# Binder notes: type I restriction modification DNA specificity domain-containing protein (*Streptococcus*)

The target is a type I restriction modification DNA specificity domain-containing protein from *Streptococcus*; the sequence shown may be one domain of it.

Target sequence: MPQNPTSNPEKKTYLLSELVDCFKGKAVPSKAEAGDIRIINLSDMSPLGIDYHNLRTFQDEQRSLLKYLLQEGDVLIASKGTVKKVAIFEEQDYPVVASANITILRPTQHIRGYYLKLFFDSEEGQQALENANKGKAVMNISTKELLNIAIPSIPLFRQDYLIQRYKQGLNDYKRKIARAEQEWERIQNDIRQQLS

Starting binder: MSEEDLEEVIERIEDFIENMEKFAEIIKVHKEVVKNSDEDIKEDFKEFVQDVAEYLAEQAEELIEFIKKVIERNKKKQ

Both the structures and the binding outcomes here are computed from modelled complexes of target and binder; nothing has been measured.

## Helix 1 and the F157 end

Step 1 makes two substitutions in helix 1 of the starting design, which is the current lead: E11W and H30M. E11 forms salt bridges with the target's R175 and R179. H30, near the helix's far end, sits against target L156 and F157 and hydrogen-bonds to D160. The sequence containing E11W and H30M is predicted to bind the target far more loosely, so the lead stays as it was. The model finds no settled placement for either new side chain. Tryptophan's bulk and methionine's lack of polarity beside D160 may both matter, but the pair can't be separated.

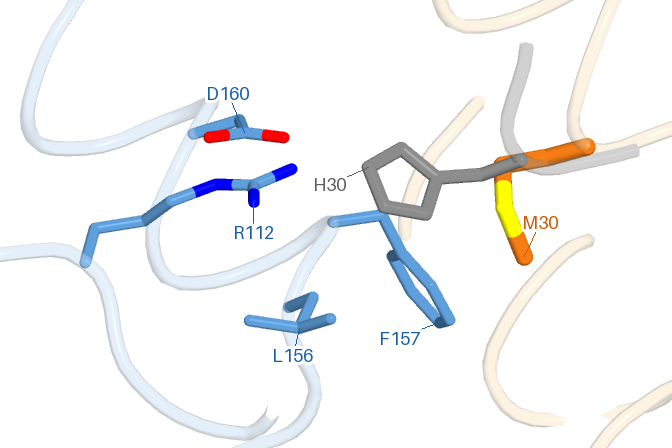
H30M beside the target's R112, L156, F157 and D160, with the old side chain in gray, the new one in orange and target residues in blue. Only one of the repeated predictions is pictured each time, with dashes for its possible hydrogen bonds; the text counts only contacts that most of the models share.

Step 2 combines I26V, I41K, D44L and F45M. In the lead, I26 packs against target D160 and Q164, I41 only grazes F157, D44 touches F157 and pairs with R158, and F45 rests on F157. So here's the deal with this variant: it is predicted to bind the target far worse, and the lead is kept. V26 keeps only D160, K41 has no steady partner, L44 still meets F157, and M45 hardly reaches it. Binder E4 gains a salt bridge with target R186, while F48 loses R158. Leucine's missing negative charge near R158 is one plausible cost among several.

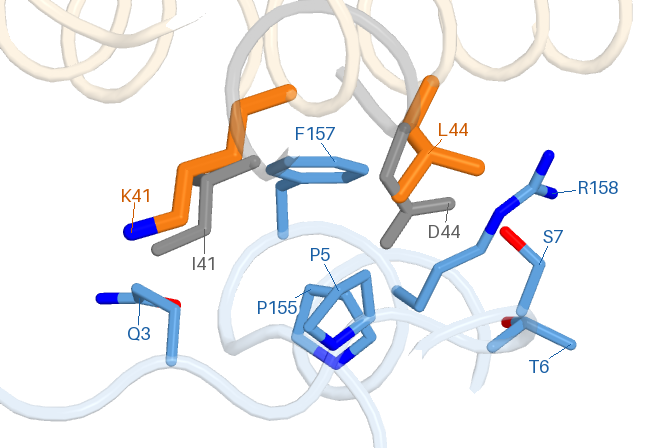
D44L and I41K near the target's Q3, P5, T6, S7, P155, F157 and R158.

Step 3 pairs H30F with F48Y. H30 has the contacts described in step 1; F48, in helix 2, lies against the target's F157, R158 and Y161. In this model, H30F with F48Y appears to leave the binder much worse at binding the target, and neither change is carried forward. No reliable pose emerges, so there are no new contacts to read. Phenylalanine puts a nonpolar ring near charged D160, which may be unfavorable, though this step alone can't clear F48Y.

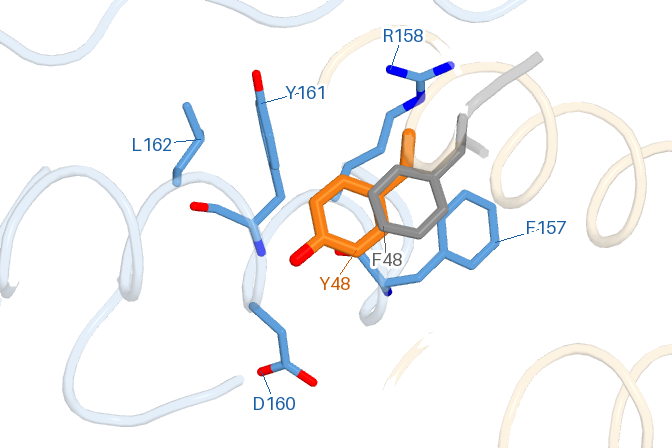
F48Y, laid onto the earlier design's pose, near the target's F157, R158, D160, Y161 and L162.

## Across both helices, from E11 to Y55

Step 4 brings E11D, D44F, F45H and Y55F. E11 pairs with target R175 and R179, D44 with R158; D44 and F45 also meet F157, and Y55 packs against R165. This four-part variant vs. the current lead: far weaker, by prediction, so the lead stands. The binder's position is again unresolved. D44F removes the negative charge facing R158, a likely contributor, but four substitutions share the result.

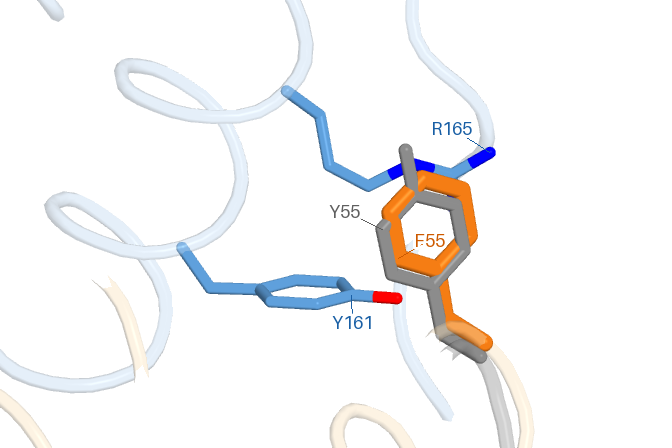
Y55F, laid onto the earlier design's pose, near the target's Y161 and R165.

Step 5 returns to F48Y, now with H30D. The lead's H30 touches target L156 and F157 and hydrogen-bonds to D160; F48 covers F157, R158 and Y161. The H30D/F48Y variant is predicted to keep its affinity, and the lead is unchanged. D30 still meets F157 but sits near like-charged D160; Y48 retains F157 and Y161. Binder N19 gains a hydrogen bond to target Q164, and R12 packs against R175 despite the shared charge. Since F48Y also appears in step 3, the gap between the two steps comes from position 30, where aspartate is tolerated better than phenylalanine. The contacts don't fully explain why.

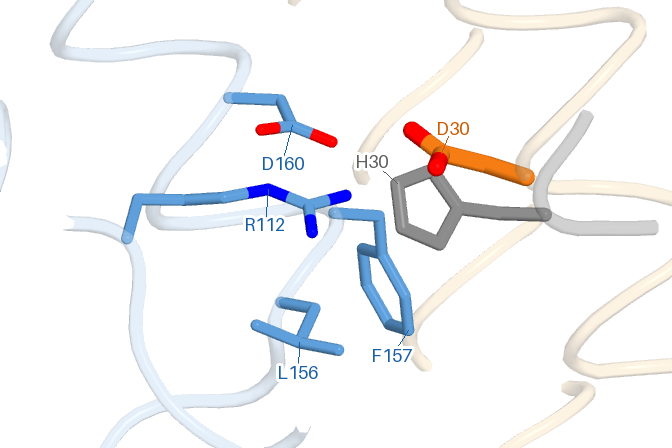
H30D beside the target's R112, L156, F157 and D160.

Step 6 makes E11I, E47K, V52Q and Y55R. E11 holds target R175 and R179, E47 just reaches R158, V52 packs on Y161, and Y55 on R165. The sequence containing these substitutions is predicted to bind the target more loosely, and the lead remains. I11 has no steady contact and K47 still only grazes R158. Q52 and R55 both hydrogen-bond to target Y161, but R55 also sits near like-charged R165. Elsewhere, E18 reaches Q168 and I26 reaches Y161, while D15 loses its salt bridge with R175, N19 loses Q168 and F23 loses Y161. Repulsion at R165 is a reasonable suspect, not a proven one.

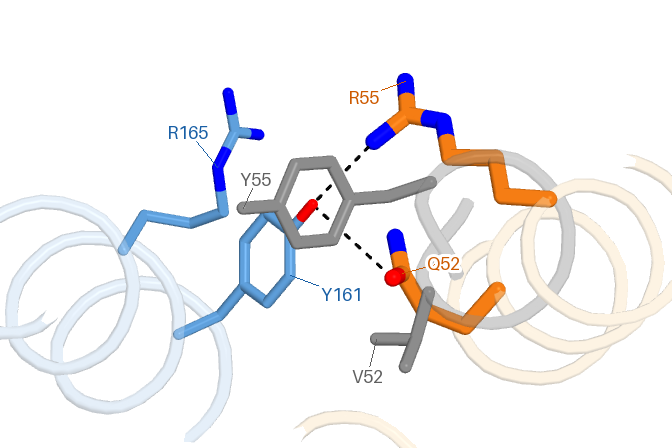
Y55R and V52Q near the target's Y161 and R165.

## Along the target's Q164 and Q168

Step 7 tries N19D and E47A. N19, midway along helix 1, packs against target Q168; E47 has only light contact with R158. So here's the deal with the N19D/E47A variant: it is predicted to bind the target about the same, and the lead is retained. D19 still packs on Q168 and A47 still brushes R158. Aspartate is close to asparagine in size, which probably helps it fit.

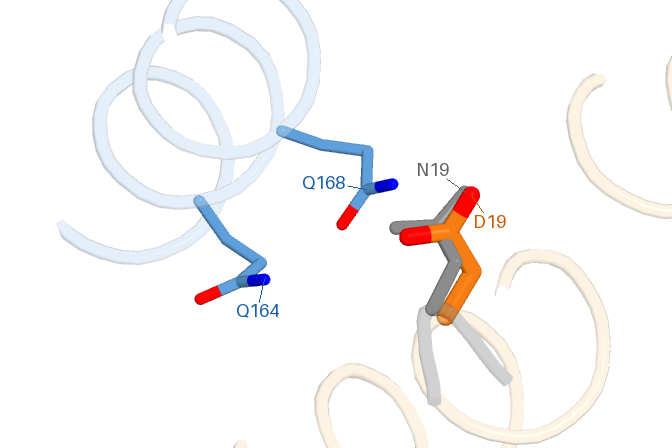
N19D near the target's Q164 and Q168.

Step 8 combines E18K, F23Y, F48I and Y55T. E18 lightly touches target R175, F23 packs on Y161, Q164 and R165, F48 covers F157, R158 and Y161, and Y55 lies on R165. In this model, the combination appears to leave the binder no better or worse at binding the target, so the lead doesn't change. K18 has no steady contact. Y23 keeps Y161 and Q164, I48 keeps all of F48's partners, and T55 keeps R165 while hydrogen-bonding to Y161. Binder D51 loses its salt bridge with R158, E4 gains one with R186, and R12 packs on R175 despite like charge. Retained bulk at 23 and 48 may explain the tolerance.

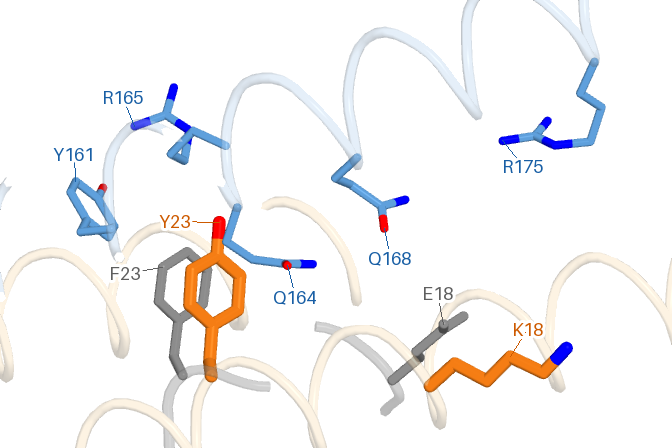
F23Y and E18K near the target's Y161, Q164, R165, Q168 and R175.

Step 9 has K22F in helix 1 and F45V in helix 2. K22 packs against target Q164, and F45 against F157. K22F with F45V vs. the current lead: far weaker, as predicted, and neither is kept. The model cannot place this binder with any certainty. Valine offers less surface to F157 than phenylalanine does, a possible reason, but K22F could equally be at fault.

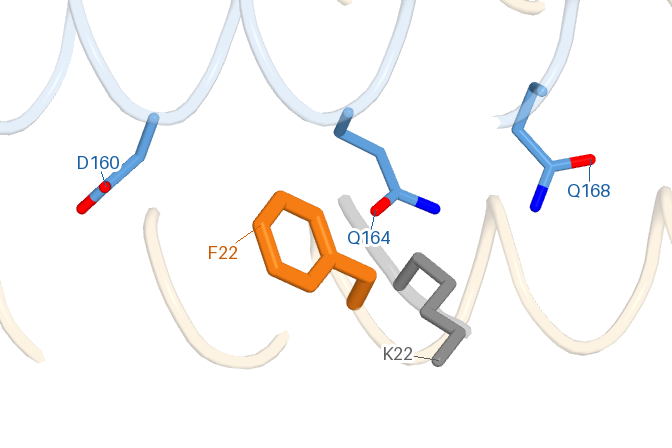
K22F near the target's D160, Q164 and Q168.

Step 10 applies F23Y, D44R, F48W and Y55F. F23 meets target Y161, Q164 and R165; D44 meets F157 and pairs with R158; F48 spans F157, R158 and Y161; Y55 packs on R165. This variant of the binder is predicted to lose a great deal of affinity, leaving the lead in place. Its pose is too uncertain to yield contacts. D44R would put a positive charge near R158, so repulsion is a likely part of the problem, though not an isolated one.

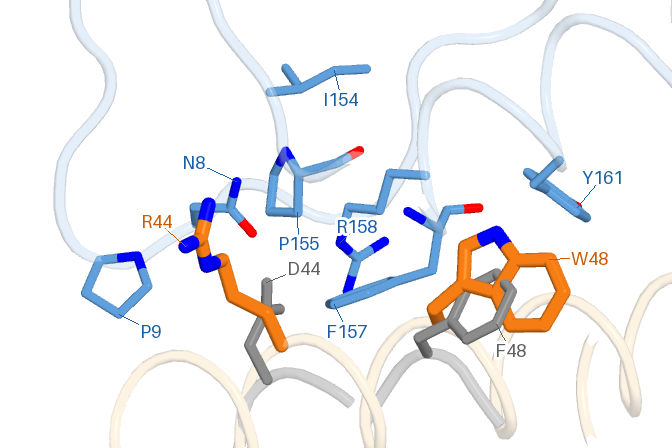
D44R and F48W, laid onto the earlier design's pose, near the target's N8, P9, I154, P155, F157, R158 and Y161.

## Around F23 and the target's arginines

Step 11 substitutes E11A and E47M. E11 carries salt bridges to target R175 and R179; E47 makes slight contact with R158. The sequence containing E11A and E47M is predicted to bind the target with unchanged tightness, and the lead stays. A11 merely brushes R175, and M47 does no more at R158 than glutamate did. Binder E4 now pairs with target R186, which may offset the charge pairs lost at 11.

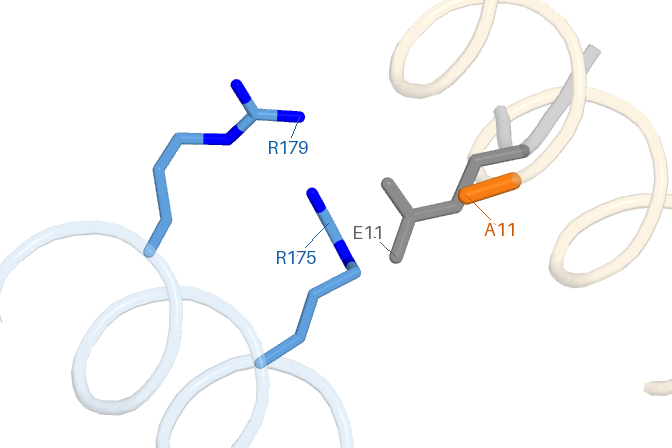
E11A near the target's R175 and R179.

Step 12 groups E11F, F23H, I41A and F45L. E11 pairs with target R175 and R179, F23 packs on Y161, Q164 and R165, I41 skims F157, and F45 rests on F157. So here's the deal with this variant: it is predicted to bind the target far worse, and the lead holds. None of the new side chains gets a trustworthy position. Histidine is more polar than phenylalanine and may suit the F23 site poorly, but the blame can't be assigned.

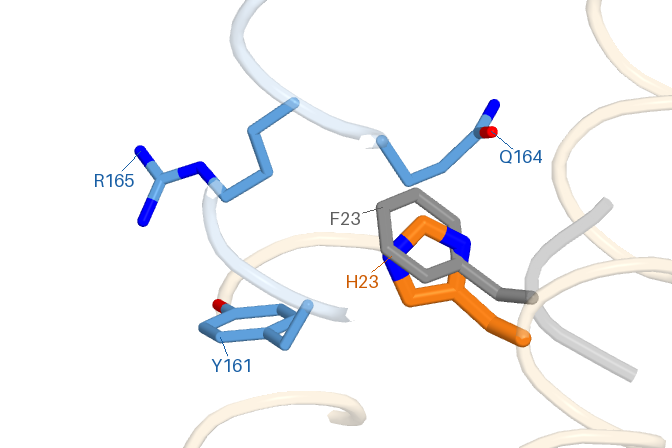
F23H near the target's Y161, Q164 and R165.

Step 13 introduces D15K, E18Y, F23N and F48A. D15 pairs with target R175 while lying near like-charged D172; E18 lightly touches R175; F23 packs on Y161, Q164 and R165; F48 covers F157, R158 and Y161. In this model, the set appears to leave the binder worse at binding the target, so the lead is untouched. K15 hydrogen-bonds to Q168 through its own backbone but sits near like-charged R175. Y18 grazes Q164 and Q168, N23 only brushes Y161 and Q164, and A48 keeps F48's partners. The small, polar asparagine probably fills the F23 site less well.

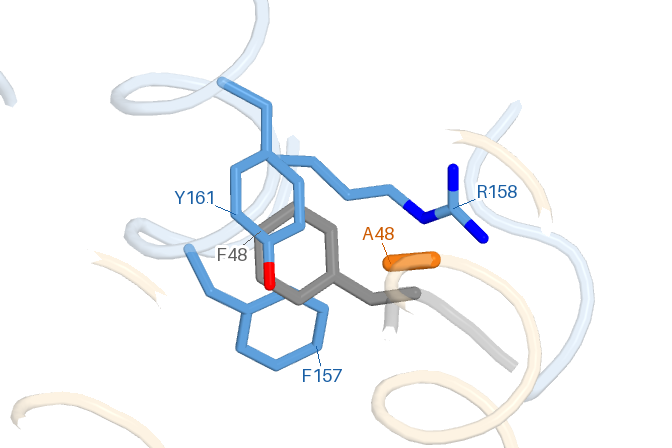
F48A near the target's F157, R158 and Y161.

## The charged face and the start of helix 2

Step 14 makes R12E and D15S, one helical turn apart in helix 1. R12 has no steady target contact; D15 pairs with target R175 but lies near D172. R12E with D15S vs. the current lead: stronger, by prediction. Both substitutions are carried forward in a new lead. E12 forms salt bridges with target R175 and R179, despite nearby D172, and S15 hydrogen-bonds to Q168 and R175. Binder E4 also pairs with R186, and N19 hydrogen-bonds to Q164. A negative charge facing arginines is the likely benefit at 12, though the two changes arrive together.

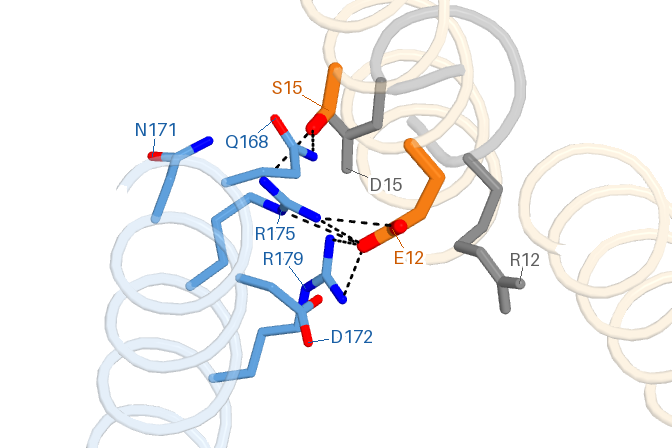
D15S and R12E near the target's Q168, N171, D172, R175 and R179.

Step 15 restores the starting residues with E12R and S15D, and adds D44E and K46E. The lead's E12 pairs with target R175 and R179, S15 hydrogen-bonds to Q168 and R175, D44 touches F157 and pairs with R158, and K46 has no steady contact. This variant is predicted to keep its affinity, and the lead is unchanged, still with E12, S15, D44 and K46. R12 loses its partners, D15 pairs with R175, E44 retains both of D44's interactions, and E46 reaches nothing steadily. The changes at 44 and 46 may compensate for the reversal, which leaves the value of E12 and S15 less certain.

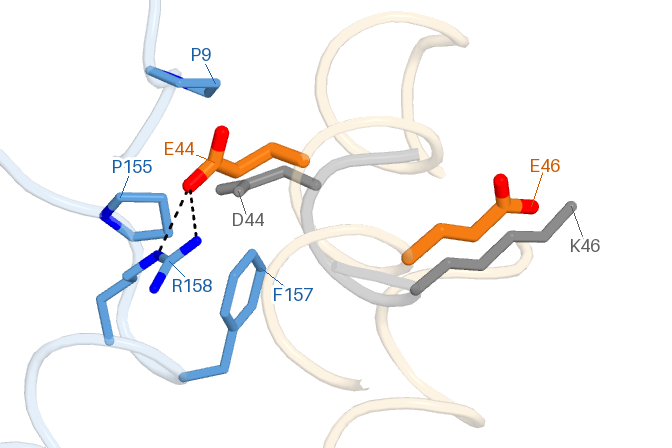
D44E and K46E near the target's P9, P155, F157 and R158.

Step 16 keeps E12 and S15 and makes V33L, D44E, Q59E and E62K. Only D44 has steady target contacts, packing on F157 and pairing with R158. The sequence containing these four substitutions is predicted to bind the target more tightly, and all four join the new lead. E44 packs against P155 and F157 but no longer pairs with R158; L33, E59 and K62 still lack steady target contacts. The contacts don't account for the gain, and D44E can't be credited alone.

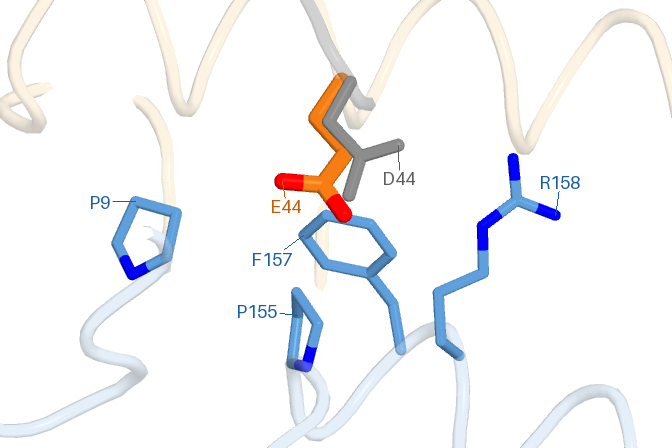
D44E near the target's P9, P155, F157 and R158.

## Y55, F23 and their neighbors

Step 17 tests E47Y and Y55D. E47 lightly touches target R158, while Y55 packs on R165. So here's the deal with the E47Y/Y55D variant: it is predicted to bind the target worse, and the lead stays. Y47 adds little, but D55 forms a salt bridge with R165 and both packs on and hydrogen-bonds to Y161. Binder F48 also gains R158. Meanwhile, E12 loses its salt bridge with R179, S15 loses its hydrogen bond to Q168, and N19's hydrogen bond moves from Q164 to Q168. Losses along helix 1 may outweigh the local gain.

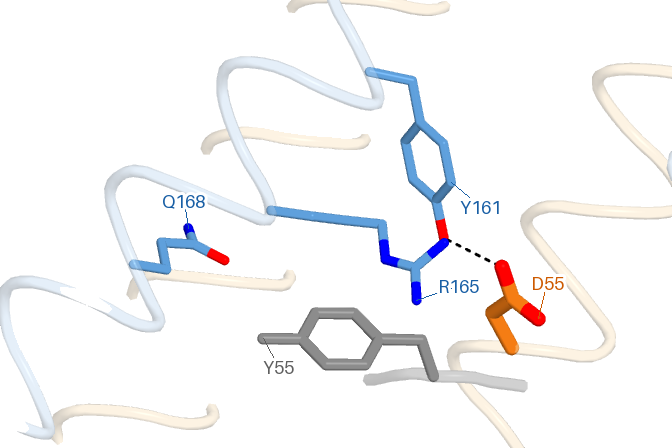
Y55D near the target's Y161, R165 and Q168.

Step 18 combines E8N, F23M, K42Q and K69R. E8 packs on target R179 and F23 on Y161, Q164 and R165; K42 and K69 have no steady contacts. In this model, the combination appears to leave the binder no better or worse at binding the target, and the lead is kept. N8 still packs on R179 and adds a hydrogen bond, M23 keeps all of F23's partners, and Q42 and R69 remain without any. Binder F48 gains R158 and Y55 gains Y161. Methionine is nonpolar and fairly large, which plausibly suits the F23 site.

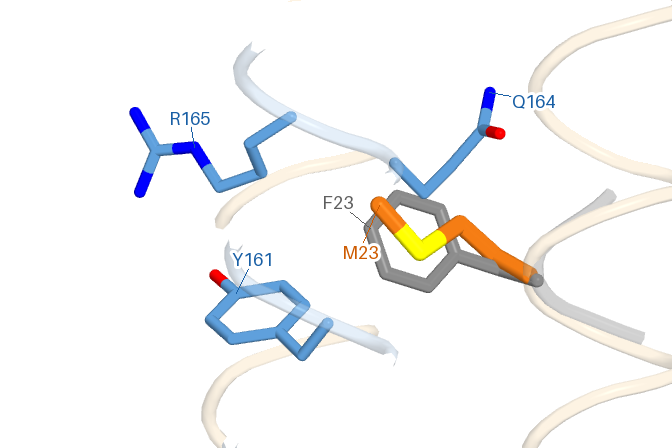
F23M near the target's Y161, Q164 and R165.

## The assembled interface

The best design overall is the lead from step 16, carrying R12E, D15S, V33L, D44E, Q59E and E62K. It is predicted to bind far better than the starting design.

Final binder: MSEEDLEEVIEEIESFIENMEKFAEIIKVHKELVKNSDEDIKEEFKEFVQDVAEYLAEEAEKLIEFIKKVIERNKKKQ

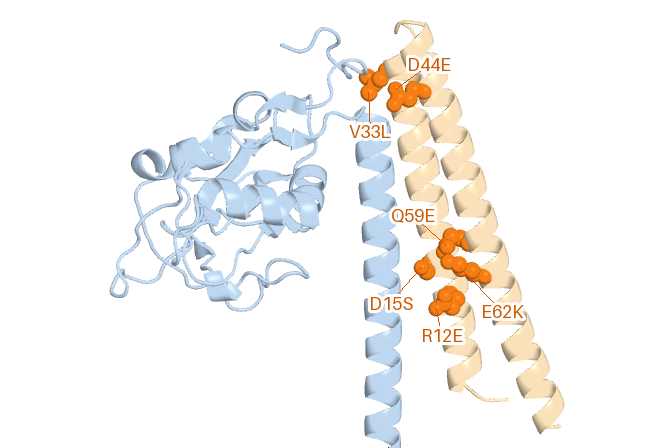
The whole final complex, with the target in pale blue, the binder in pale orange, and side chains that differ from the start as orange spheres.

## What this target wants from a binder

The predictions favor a binder that matches a mixed surface: arginines along one end, and F157 and Y161 toward the other. Early in helix 1, acids at 4, 11 and 12 can pair with the target's R186, R179 and R175. No single pair looks indispensable: E11A is tolerated alongside E47M, and reversing R12E and D15S costs nothing visible when positions 44 and 46 change too. Serine at 15 works in the final design; lysine there appears only in a weaker combination.

At 23, a sizeable side chain is favored. Methionine and tyrosine can hold level, while histidine and asparagine appear only in losing sets. At 30, a polar residue is the safer choice: histidine and aspartate are tolerated, whereas phenylalanine does worse than aspartate in the same F48Y background.

In helix 2, position 44 favors an acid; leucine, phenylalanine and arginine all occur in much weaker variants. Phenylalanine at 45 is best left alone, since every set that replaces it fares far worse, though none tests it by itself. Position 48 accepts tyrosine, and isoleucine in one mixed set. Tyrosine at 55 remains the cautious choice; threonine is tolerated once, and even aspartate's new salt bridge with R165 comes with weaker predicted binding. The main things to avoid are positive charge near the target's arginines and the loss of nonpolar bulk near F157 and Y161.